The surface this binder covers is built from helices. Aromatic and aliphatic side chains gather at one end, a histidine and a glutamine lie near the middle, and glutamates crowd the other end. It belongs to a rubrerythrin diiron-binding domain-containing protein from Pseudomonadota.

Target sequence: MTDIHDAALFLAHACALEEDAANRFADLSETMKTYGNQEVAAFFGQMAKFSRMHLAEARERSGFRQIPDLKPEDFQWPDGDSPEAASMEGSHYLMTVEYALELALESEKRGLAFYAEVAKTTTDSEVRMMAEEFAAEEAEHVAQLEVWAKRYPALQG

The starting design is an 85-residue minibinder: MLEVMILQLALITVTQLEEIAKRDFEQAKEAAEAIMPELPDEAARRALRRALFRKHRRYRELRRERRRVRRELRRAERRLEREQR

Predicted starting complex, target first:
């Protein structure tokens, strides 16, 4: 269960979440470039960039705090695994934009769920404020991705 | 269409970050003005001014990026409209 009541611990989770997302999206982007799928590669590249911007925000919020370098077992993810642990199984040589949108949407939803759960359960007002802000940022991304996911499949392929 | 979606997300992200950075700078400036005359030496004052300058620069950089992204979004939207005719 989530037991995050300390700002340094929260920020360690936020940094890990955003860095893992950035690295995964960057890897997907490079894989799609290798397959010649430039459109999907560009999409994943931009998703990686967004995650790095959120990582920079989490680092800025750290101020002078020392952010712990947590081992995998020290993380307190709500589902027991990091949001990044969600797996893309199988090769996606001809990955569609629709599938890429679904992957991005799932990633953003996992981040949203984490930040929302912390905001709901924490006893620390600073952690609650930060988690609410980060949840609001992720919620905007989820909302926009959902609009596009509904519209894209029918017309473009 | 994918280009437009990416730029819409970028605009949302940068706008949120710009607003946070502006608020952070304005609050830090106000606090710094209150304590600047009471700092023990010029080195401390210079360090505080440097910190304020960095915060202000971060805000300006994000504002510039928001404007750039907005222009790119408008260009991408016009391209999409032409392709759909």
């Amino acid at each position: 269960m989530t037991d995050i009541h300390d700002a340094a611990l929260f920020l360690a989770h936020a940094c890990a979440l955003e860095e893992d997302a950035a690295n995964r999206f960057a890897d997907l982007s490079e894989t799609m470039k290798t397959y010649g799928n430039q459109e999907v590669a560009a999409f994943f590249g931009q998703m990686a960039k967004f995650s790095r911007m959120h990582l920079a925000e989490a680092r800025e919020r750290s101020g002078f705090r020392q952010i712990p370098d947590l081992k995998p077992e020290d993380f307190q993810w709500p589902d027991g695994d990091s949001p990044e642990a969600a797996s893309m199984e199988g090769s996606h040589y001809l990955m569609t934009v629709e599938y890429a949108l679904e992957l991005a949407l799932e990633s953003e939803k996992r981040g949203l769920a984490f930040y929302a759960e912390v905001a709901k359960t924490t006893t620390d007002s600073e952690v609650r404020m930060m988690a609410e802000e980060f949840a609001a940022e992720e919620a905007e991304h989820v909302a926009q991705l959902e609009v596009w996911a509904k519209r894209y499949p029918a017309l473009q392929g | 269409m994918l280009e437009v979606m990416i730029l819409q997300l970028a605009l949302i992200t940068v706008t949120q970050l710009e607003e946070i950075a502006k608020r952070d700078f304005e609050q830090a400036k106000e606090a710094a003005e209150a304590i600047m005359p009471e700092l023990p030496d010029e080195a401390a004052r210079r360090a505080l001014r440097r910190a304020l300058f960095r915060k202000h620069r971060r805000y300006r950089e994000l504002r510039r990026e928001r404007r750039r992204v907005r222009r790119e979004l408008r260009r991408a939207e016009r391209r999409l409209e032409r392709e759909q005719r």

Every structure and binding effect described here comes from computation, and none from measurement. The binder's first helix lies along the site, while its second touches the edge. Each candidate makes several changes to the running best, initially the starting design.

What do Val4Tyr, Met5His and Leu9Val do to the first helix? Binder Val4 rests on target Trp148, Met5 on target Leu101 and Trp148, and Leu9 among target Phe50, His141, Gln144 and Leu145.

Prediction: This candidate is a far poorer predicted binder and is dropped. No reliable placement on the target emerges, so its contacts are unknown. A shorter side chain at 9 and a more polar one at 5 may fit these largely nonpolar sites badly.

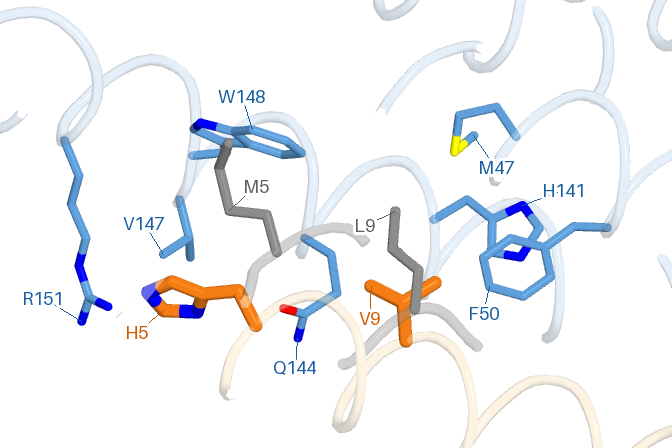
Leu9Val and Met5His, with old side chains gray, new ones orange, and target residues including Phe50, His141 and Trp148 blue. Throughout, dashed lines are the polar contacts of just the one model drawn; the discussion ignores those that don't recur across predictions.

How does Ile20Tyr fare alongside Gln84Leu? Ile20, in the binder's first helix, only grazes target Glu57, Arg61 and Glu137, and Gln84, in the second, has no stable contact.

Prediction: Predicted affinity rises, and both changes enter the running best. Tyr20 lies against target Arg61, Leu84 reaches target Leu155, and binder Thr13 gains a hydrogen bond to target Glu137. Either new side chain could contribute by covering more of the site's edge.

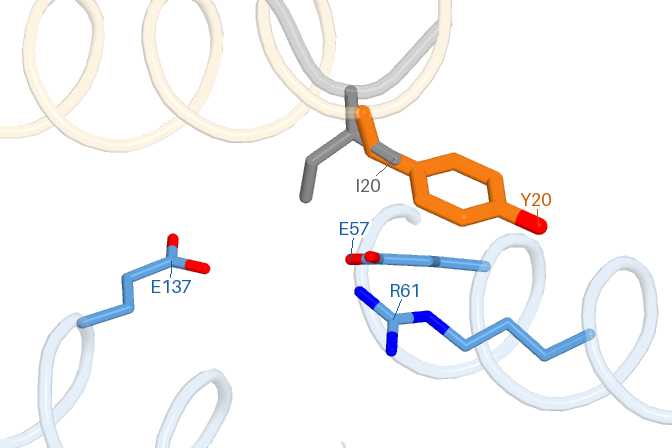
Ile20Tyr beside target Glu57, Arg61 and Glu137.

What follows from Met5Leu, Asp24Ala and Arg49Gln? Binder Met5 now touches target Phe43, Leu101 and Trp148, whereas Asp24 in the first helix and Arg49 in the second have no lasting partners.

Prediction: The trio is expected to help greatly and is carried forward. Leu5 keeps target Phe43 and Trp148 and trades Leu101 for Gln144 and Leu145, while Ala24 and Gln49 stay unengaged. Binder Tyr20 exchanges target Arg61 for Glu133, and binder Arg58 gains a salt bridge to target Glu57. Branched leucine may fit better, but removing a negative charge near an acidic surface could also matter.

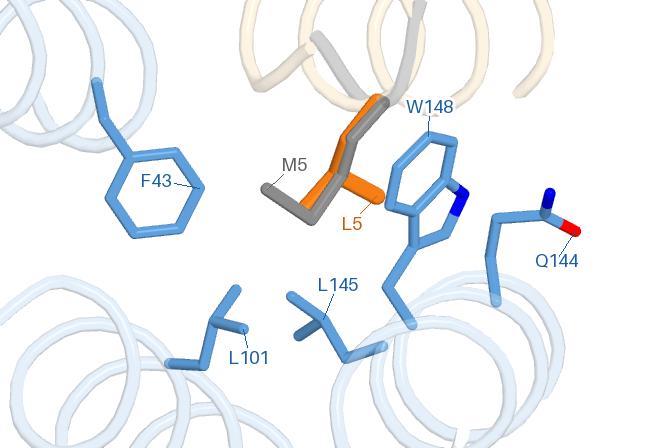
Met5Leu among target Phe43, Leu101, Gln144, Leu145 and Trp148.

How does the first helix take Val4Trp, Ile12Tyr and Tyr20Met? Val4 contacts target Trp148, and Ile12 target Glu140 and His141. Tyr20 lies on target Glu57 and Glu133, hydrogen bonding to the latter's backbone.

Prediction: Predicted affinity falls sharply, so the running best stands. Trp4 still meets target Trp148, Tyr12 meets target Glu137 and Glu140, and Met20 adds target Phe134 but lacks the hydrogen bond. Binder Leu5 loses target Phe43 and Leu145, and binder Gln8 its bond to target Gln144, suggesting that added bulk unseats the helix.

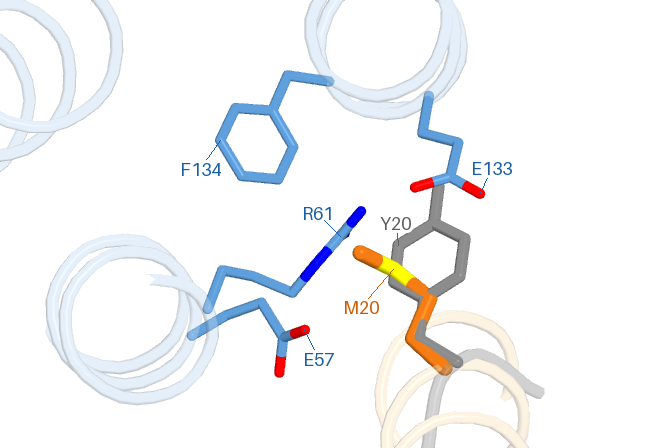
Tyr20Met with target Glu57, Arg61, Glu133 and Phe134.

What about Leu2Phe, Leu9Asp and Thr13Tyr? Binder Leu2 touches target Glu39, Phe43 and Val97. Leu9 occupies its site by target Phe50, with a backbone hydrogen bond to His141. Thr13 rests on target Met53 and hydrogen bonds to Glu137 and His141.

Prediction: These changes are expected to hurt badly and are discarded. The binder adopts a different placement, in which none of the new residues holds a contact. Burying aspartate's charge in a leucine site is probably costly, though either new ring could also interfere.

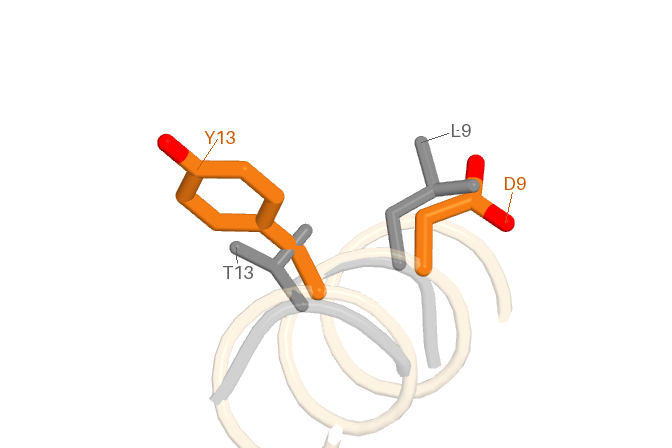
Leu9Asp and Thr13Tyr, with the old binder overlaid on the new placement and no target residue near enough to draw.

Where do Met1His, Leu9Ser and Ile12Tyr lead? Met1, at the binder's tip, lies against target Trp148, Tyr152 and Leu155. Binder Leu9 and Ile12 both touch target His141, along with Phe50 and Glu140 respectively.

Prediction: The result is a much poorer predicted binder, which is not kept. It cannot be placed with confidence. Serine, like valine and aspartate before it, probably cannot replace leucine's nonpolar bulk, although position 9 never changes alone.

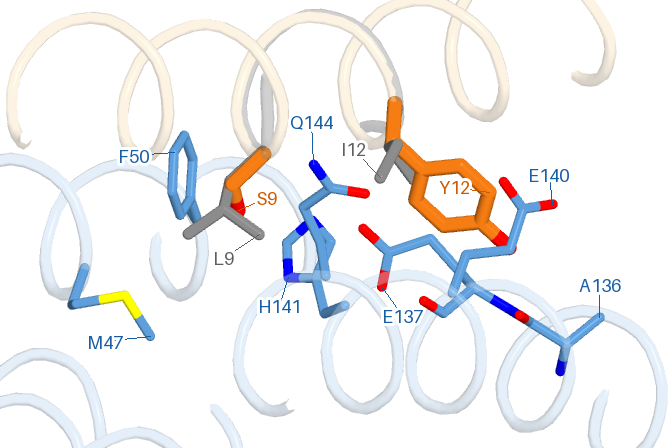
Leu9Ser and Ile12Tyr overlaid on the earlier design's placement, near target Phe50, Glu140 and His141.

What is the effect of Met1Leu with Arg23Leu? Binder Met1 has the partners just described. Arg23, in the first helix, forms a salt bridge with target Glu133 but sits near the positive target Arg61.

Prediction: Predicted affinity falls, and neither change stays. Leu1 preserves methionine's contacts and binder Thr13 adds packing against target Glu137, but Leu23 engages nothing. The lost salt bridge is the likelier cause, apparently outweighing any relief from repulsion.

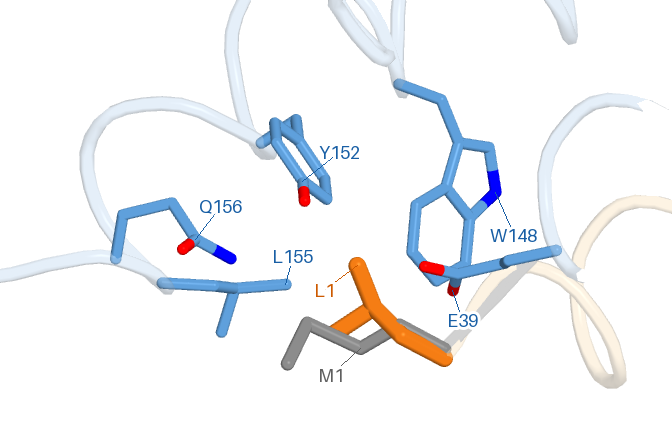
Met1Leu near target Trp148, Tyr152 and Leu155.

How do Leu2Phe and Arg23Asp compare with the running best? These binder positions lie at opposite ends of the site, Leu2 against target Glu39, Phe43 and Val97, and Arg23 paired with target Glu133.

Prediction: The pair is expected to hurt severely and is set aside. The binder shifts, leaving both new residues without stable partners. Its Leu5 loses target Gln144, and its Arg58 no longer rests on target Glu60. Phenylalanine may be too bulky here, and aspartate may be repelled by the glutamate that attracted arginine.

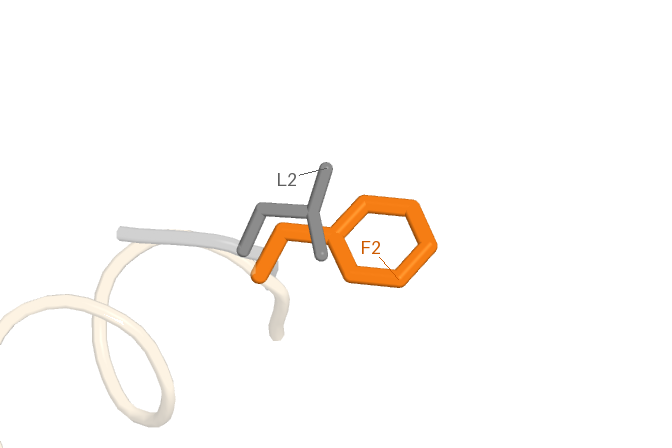
Leu2Phe, with the old binder superimposed on the new placement and no target residue within drawing range.

What happens with Tyr20Arg and Lys55Tyr? Binder Tyr20 lies across target Glu57 and Glu133, and Lys55, in the second helix, forms a salt bridge with target Glu60.

Prediction: This is a poorer predicted binder, leaving the running best in place. Arg20 forms salt bridges with target Glu57 and Glu137 but approaches target Arg61. Tyr55 has no steady partner, and binder Arg58 loses target Glu57 and Glu60. The new charge pairs seem not to repay what the second helix gives up.

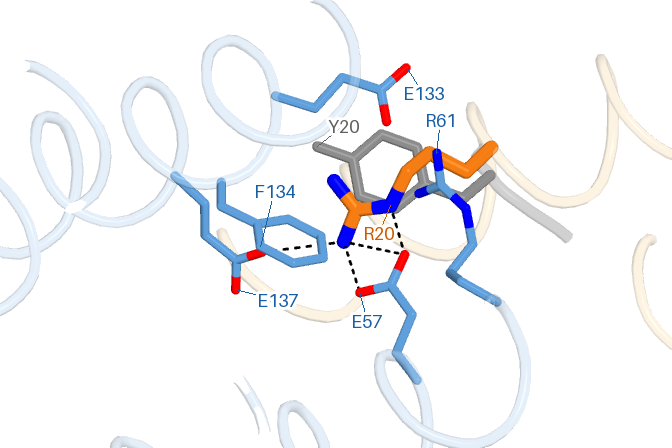
Tyr20Arg among target Glu57, Arg61, Glu133 and Glu137.

How do Leu2Glu, Leu5Pro and Ile12Val play out? Binder Leu2 and Leu5 share target Phe43, with Leu5 also reaching target Gln144, Leu145 and Trp148. Binder Ile12 rests on target Glu140 and His141.

Prediction: Predicted affinity falls steeply, and the changes are dropped. The binder finds no dependable placement. Proline lacks the backbone hydrogen that a helix uses for bonding and may distort this stretch, while glutamate brings charge to a mostly nonpolar patch.

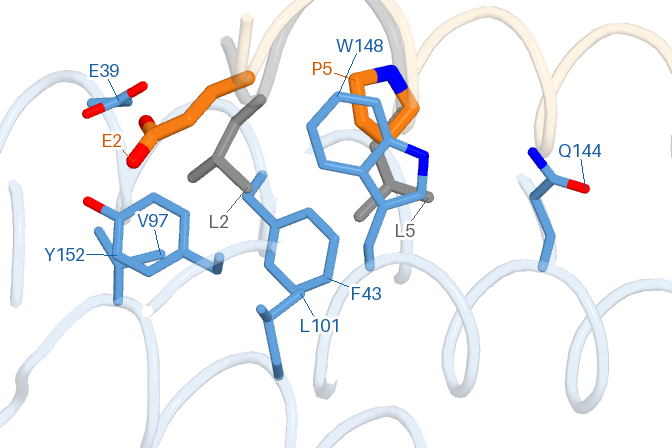
Leu5Pro and Leu2Glu overlaid on the earlier design's placement, near target Glu39, Phe43, Val97 and Trp148.

And what of Tyr20Trp with Arg58Lys? Binder Tyr20 hydrogen bonds to the backbone of target Glu133, while binder Arg58 pairs with target Glu57 and leans on Glu60.

Prediction: Predicted affinity is about unchanged, and the candidate is not adopted. Trp20 spreads over target Glu57, Arg61, Glu133 and Phe134, and Lys58 pairs with target Glu57 and Glu60. Losses may offset these gains: the backbone bond disappears, as do the links from binder Gln16 to target Glu140 and from binder Lys55 to target Glu60.

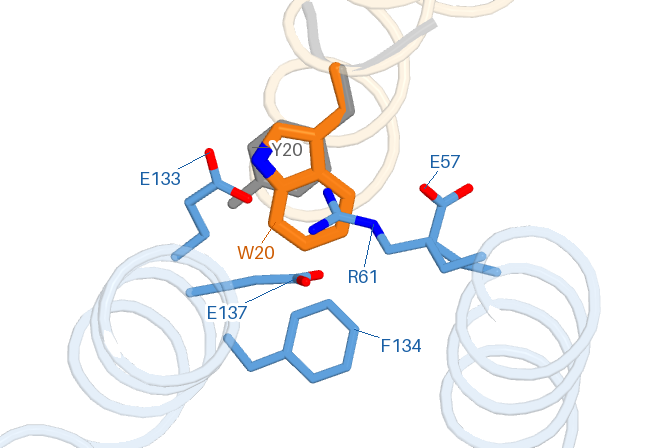
Tyr20Trp beside target Glu57, Arg61, Glu133 and Phe134.

What comes of Met1Ser with Ile6Glu? Binder Met1 covers target Trp148, Tyr152 and Leu155, and Ile6, in the first helix, touches target Phe43 and Gln46.

Prediction: This is a better predicted binder and becomes the running best. Ser1 only brushes target Glu39 and Trp148, while Glu6 keeps isoleucine's partners and adds a hydrogen bond to the backbone of target Phe43. Binder Ile12 gains target Glu137, and binder Tyr20 regains target Arg61. These additions may outweigh methionine's lost packing, though neither change can be credited alone.

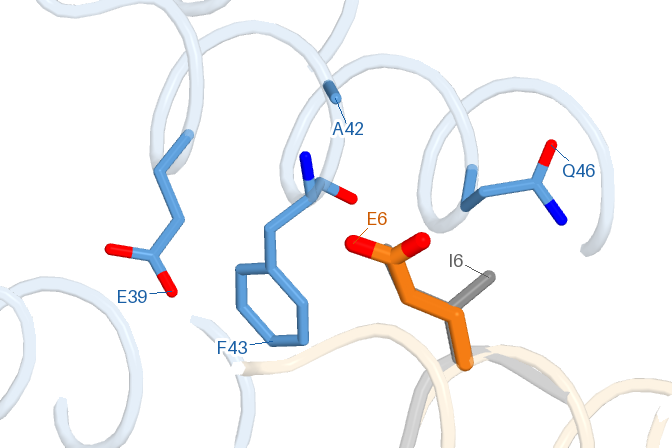
Ile6Glu near target Glu39, Ala42, Phe43 and Gln46.

How does Gln8Lys do with Phe25Tyr? In the binder's first helix, Gln8 hydrogen bonds to target Gln144 and Trp148, while Phe25 has no regular partner.

Prediction: The pair is expected to make little difference and is not kept. Lys8 rests on target Gln144 without either bond, and Tyr25 stays unengaged. Binder Leu5 loses target Phe43, and binder Tyr20 loses target Arg61. The contacts do not explain why these losses cost so little.

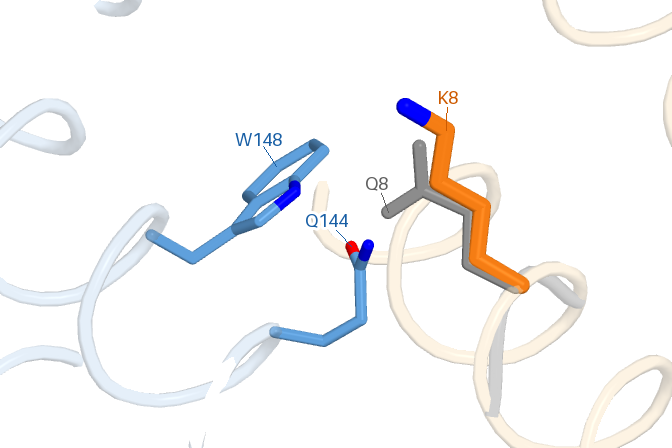
Gln8Lys beside target Gln144 and Trp148.

What do Leu5Phe, Gln8Ser and Gln16Tyr bring? Binder Leu5 and Gln8 both engage target Gln144 and Trp148. Binder Gln16 lies on target Glu137 and hydrogen bonds to Glu140.

Prediction: A far poorer predicted binder results, so the running best holds. The binder sits differently, with no lasting contact from any new residue. Phenylalanine may overfill the space that leucine occupies, though the other changes could share the blame.

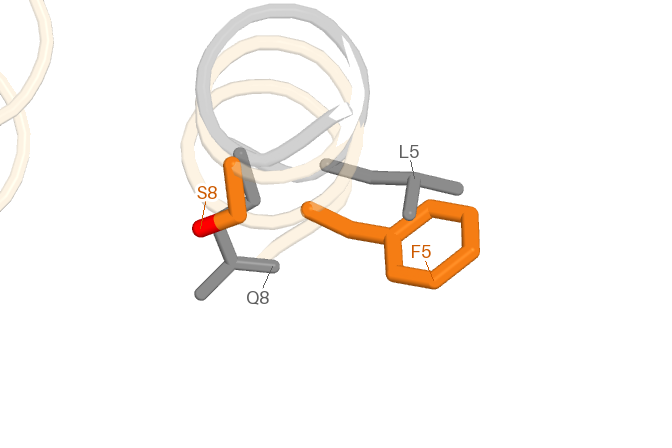
Leu5Phe and Gln8Ser, with the old binder overlaid on the new placement and no target residue close enough to show.

What if Gln8Lys comes with Phe53Lys? Binder Gln8 has its bonds to target Gln144 and Trp148, and Phe53, in the binder's second helix, holds no stable target contact.

Prediction: Predicted affinity stays roughly level, and the running best is retained. Lys8 again rests on target Gln144, Lys53 finds no partner, and binder Leu5 and Tyr20 again lose target Phe43 and Arg61 respectively. The repeat suggests that glutamine's hydrogen bonds here are dispensable.

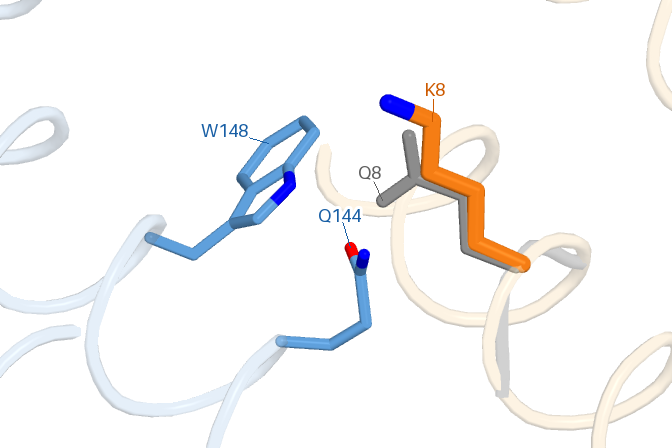
Gln8Lys with target Gln144 and Trp148.

The overall best, a far better predicted binder than the start, carries Met1Ser, Met5Leu, Ile6Glu, Ile20Tyr, Asp24Ala, Arg49Gln and Gln84Leu, and its interface is modelled with confidence.

Final sequence: SLEVLELQLALITVTQLEEYAKRAFEQAKEAAEAIMPELPDEAARRALQRALFRKHRRYRELRRERRRVRRELRRAERRLERELR

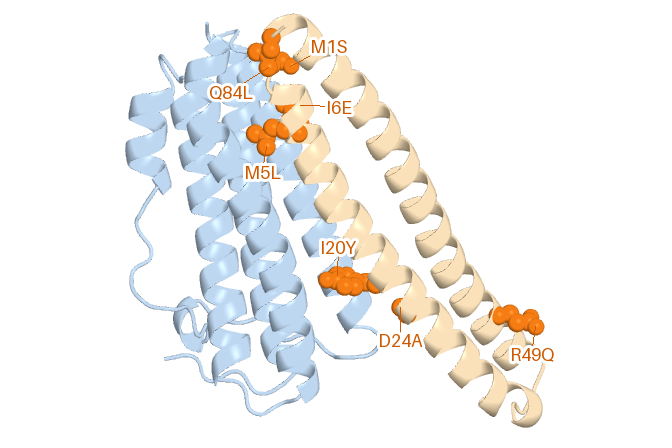
The final complex, with the target pale blue, the binder pale orange, and side chains that differ from the start as orange spheres.

The predictions favor a first helix with leucines at binder positions 2, 5 and 9, set against target Phe43, Phe50, Leu145 and Trp148. Binder Ile12, Thr13 and Gln16 continue the interface across target Glu137, Glu140 and His141. At the acidic end, they favor an aromatic ring at binder position 20 and positive side chains at 23, 55 and 58, facing target Glu133, Glu60 and Glu57. The binder can also carry serine at 1, glutamate at 6, lysine at 8 and leucine at 84.

Because changes always come in groups, the warnings are inferences: avoid rings at binder positions 2, 4, 5 and 12, smaller or polar residues at 9, proline at 5, and removing the positive charges that face the target's glutamates.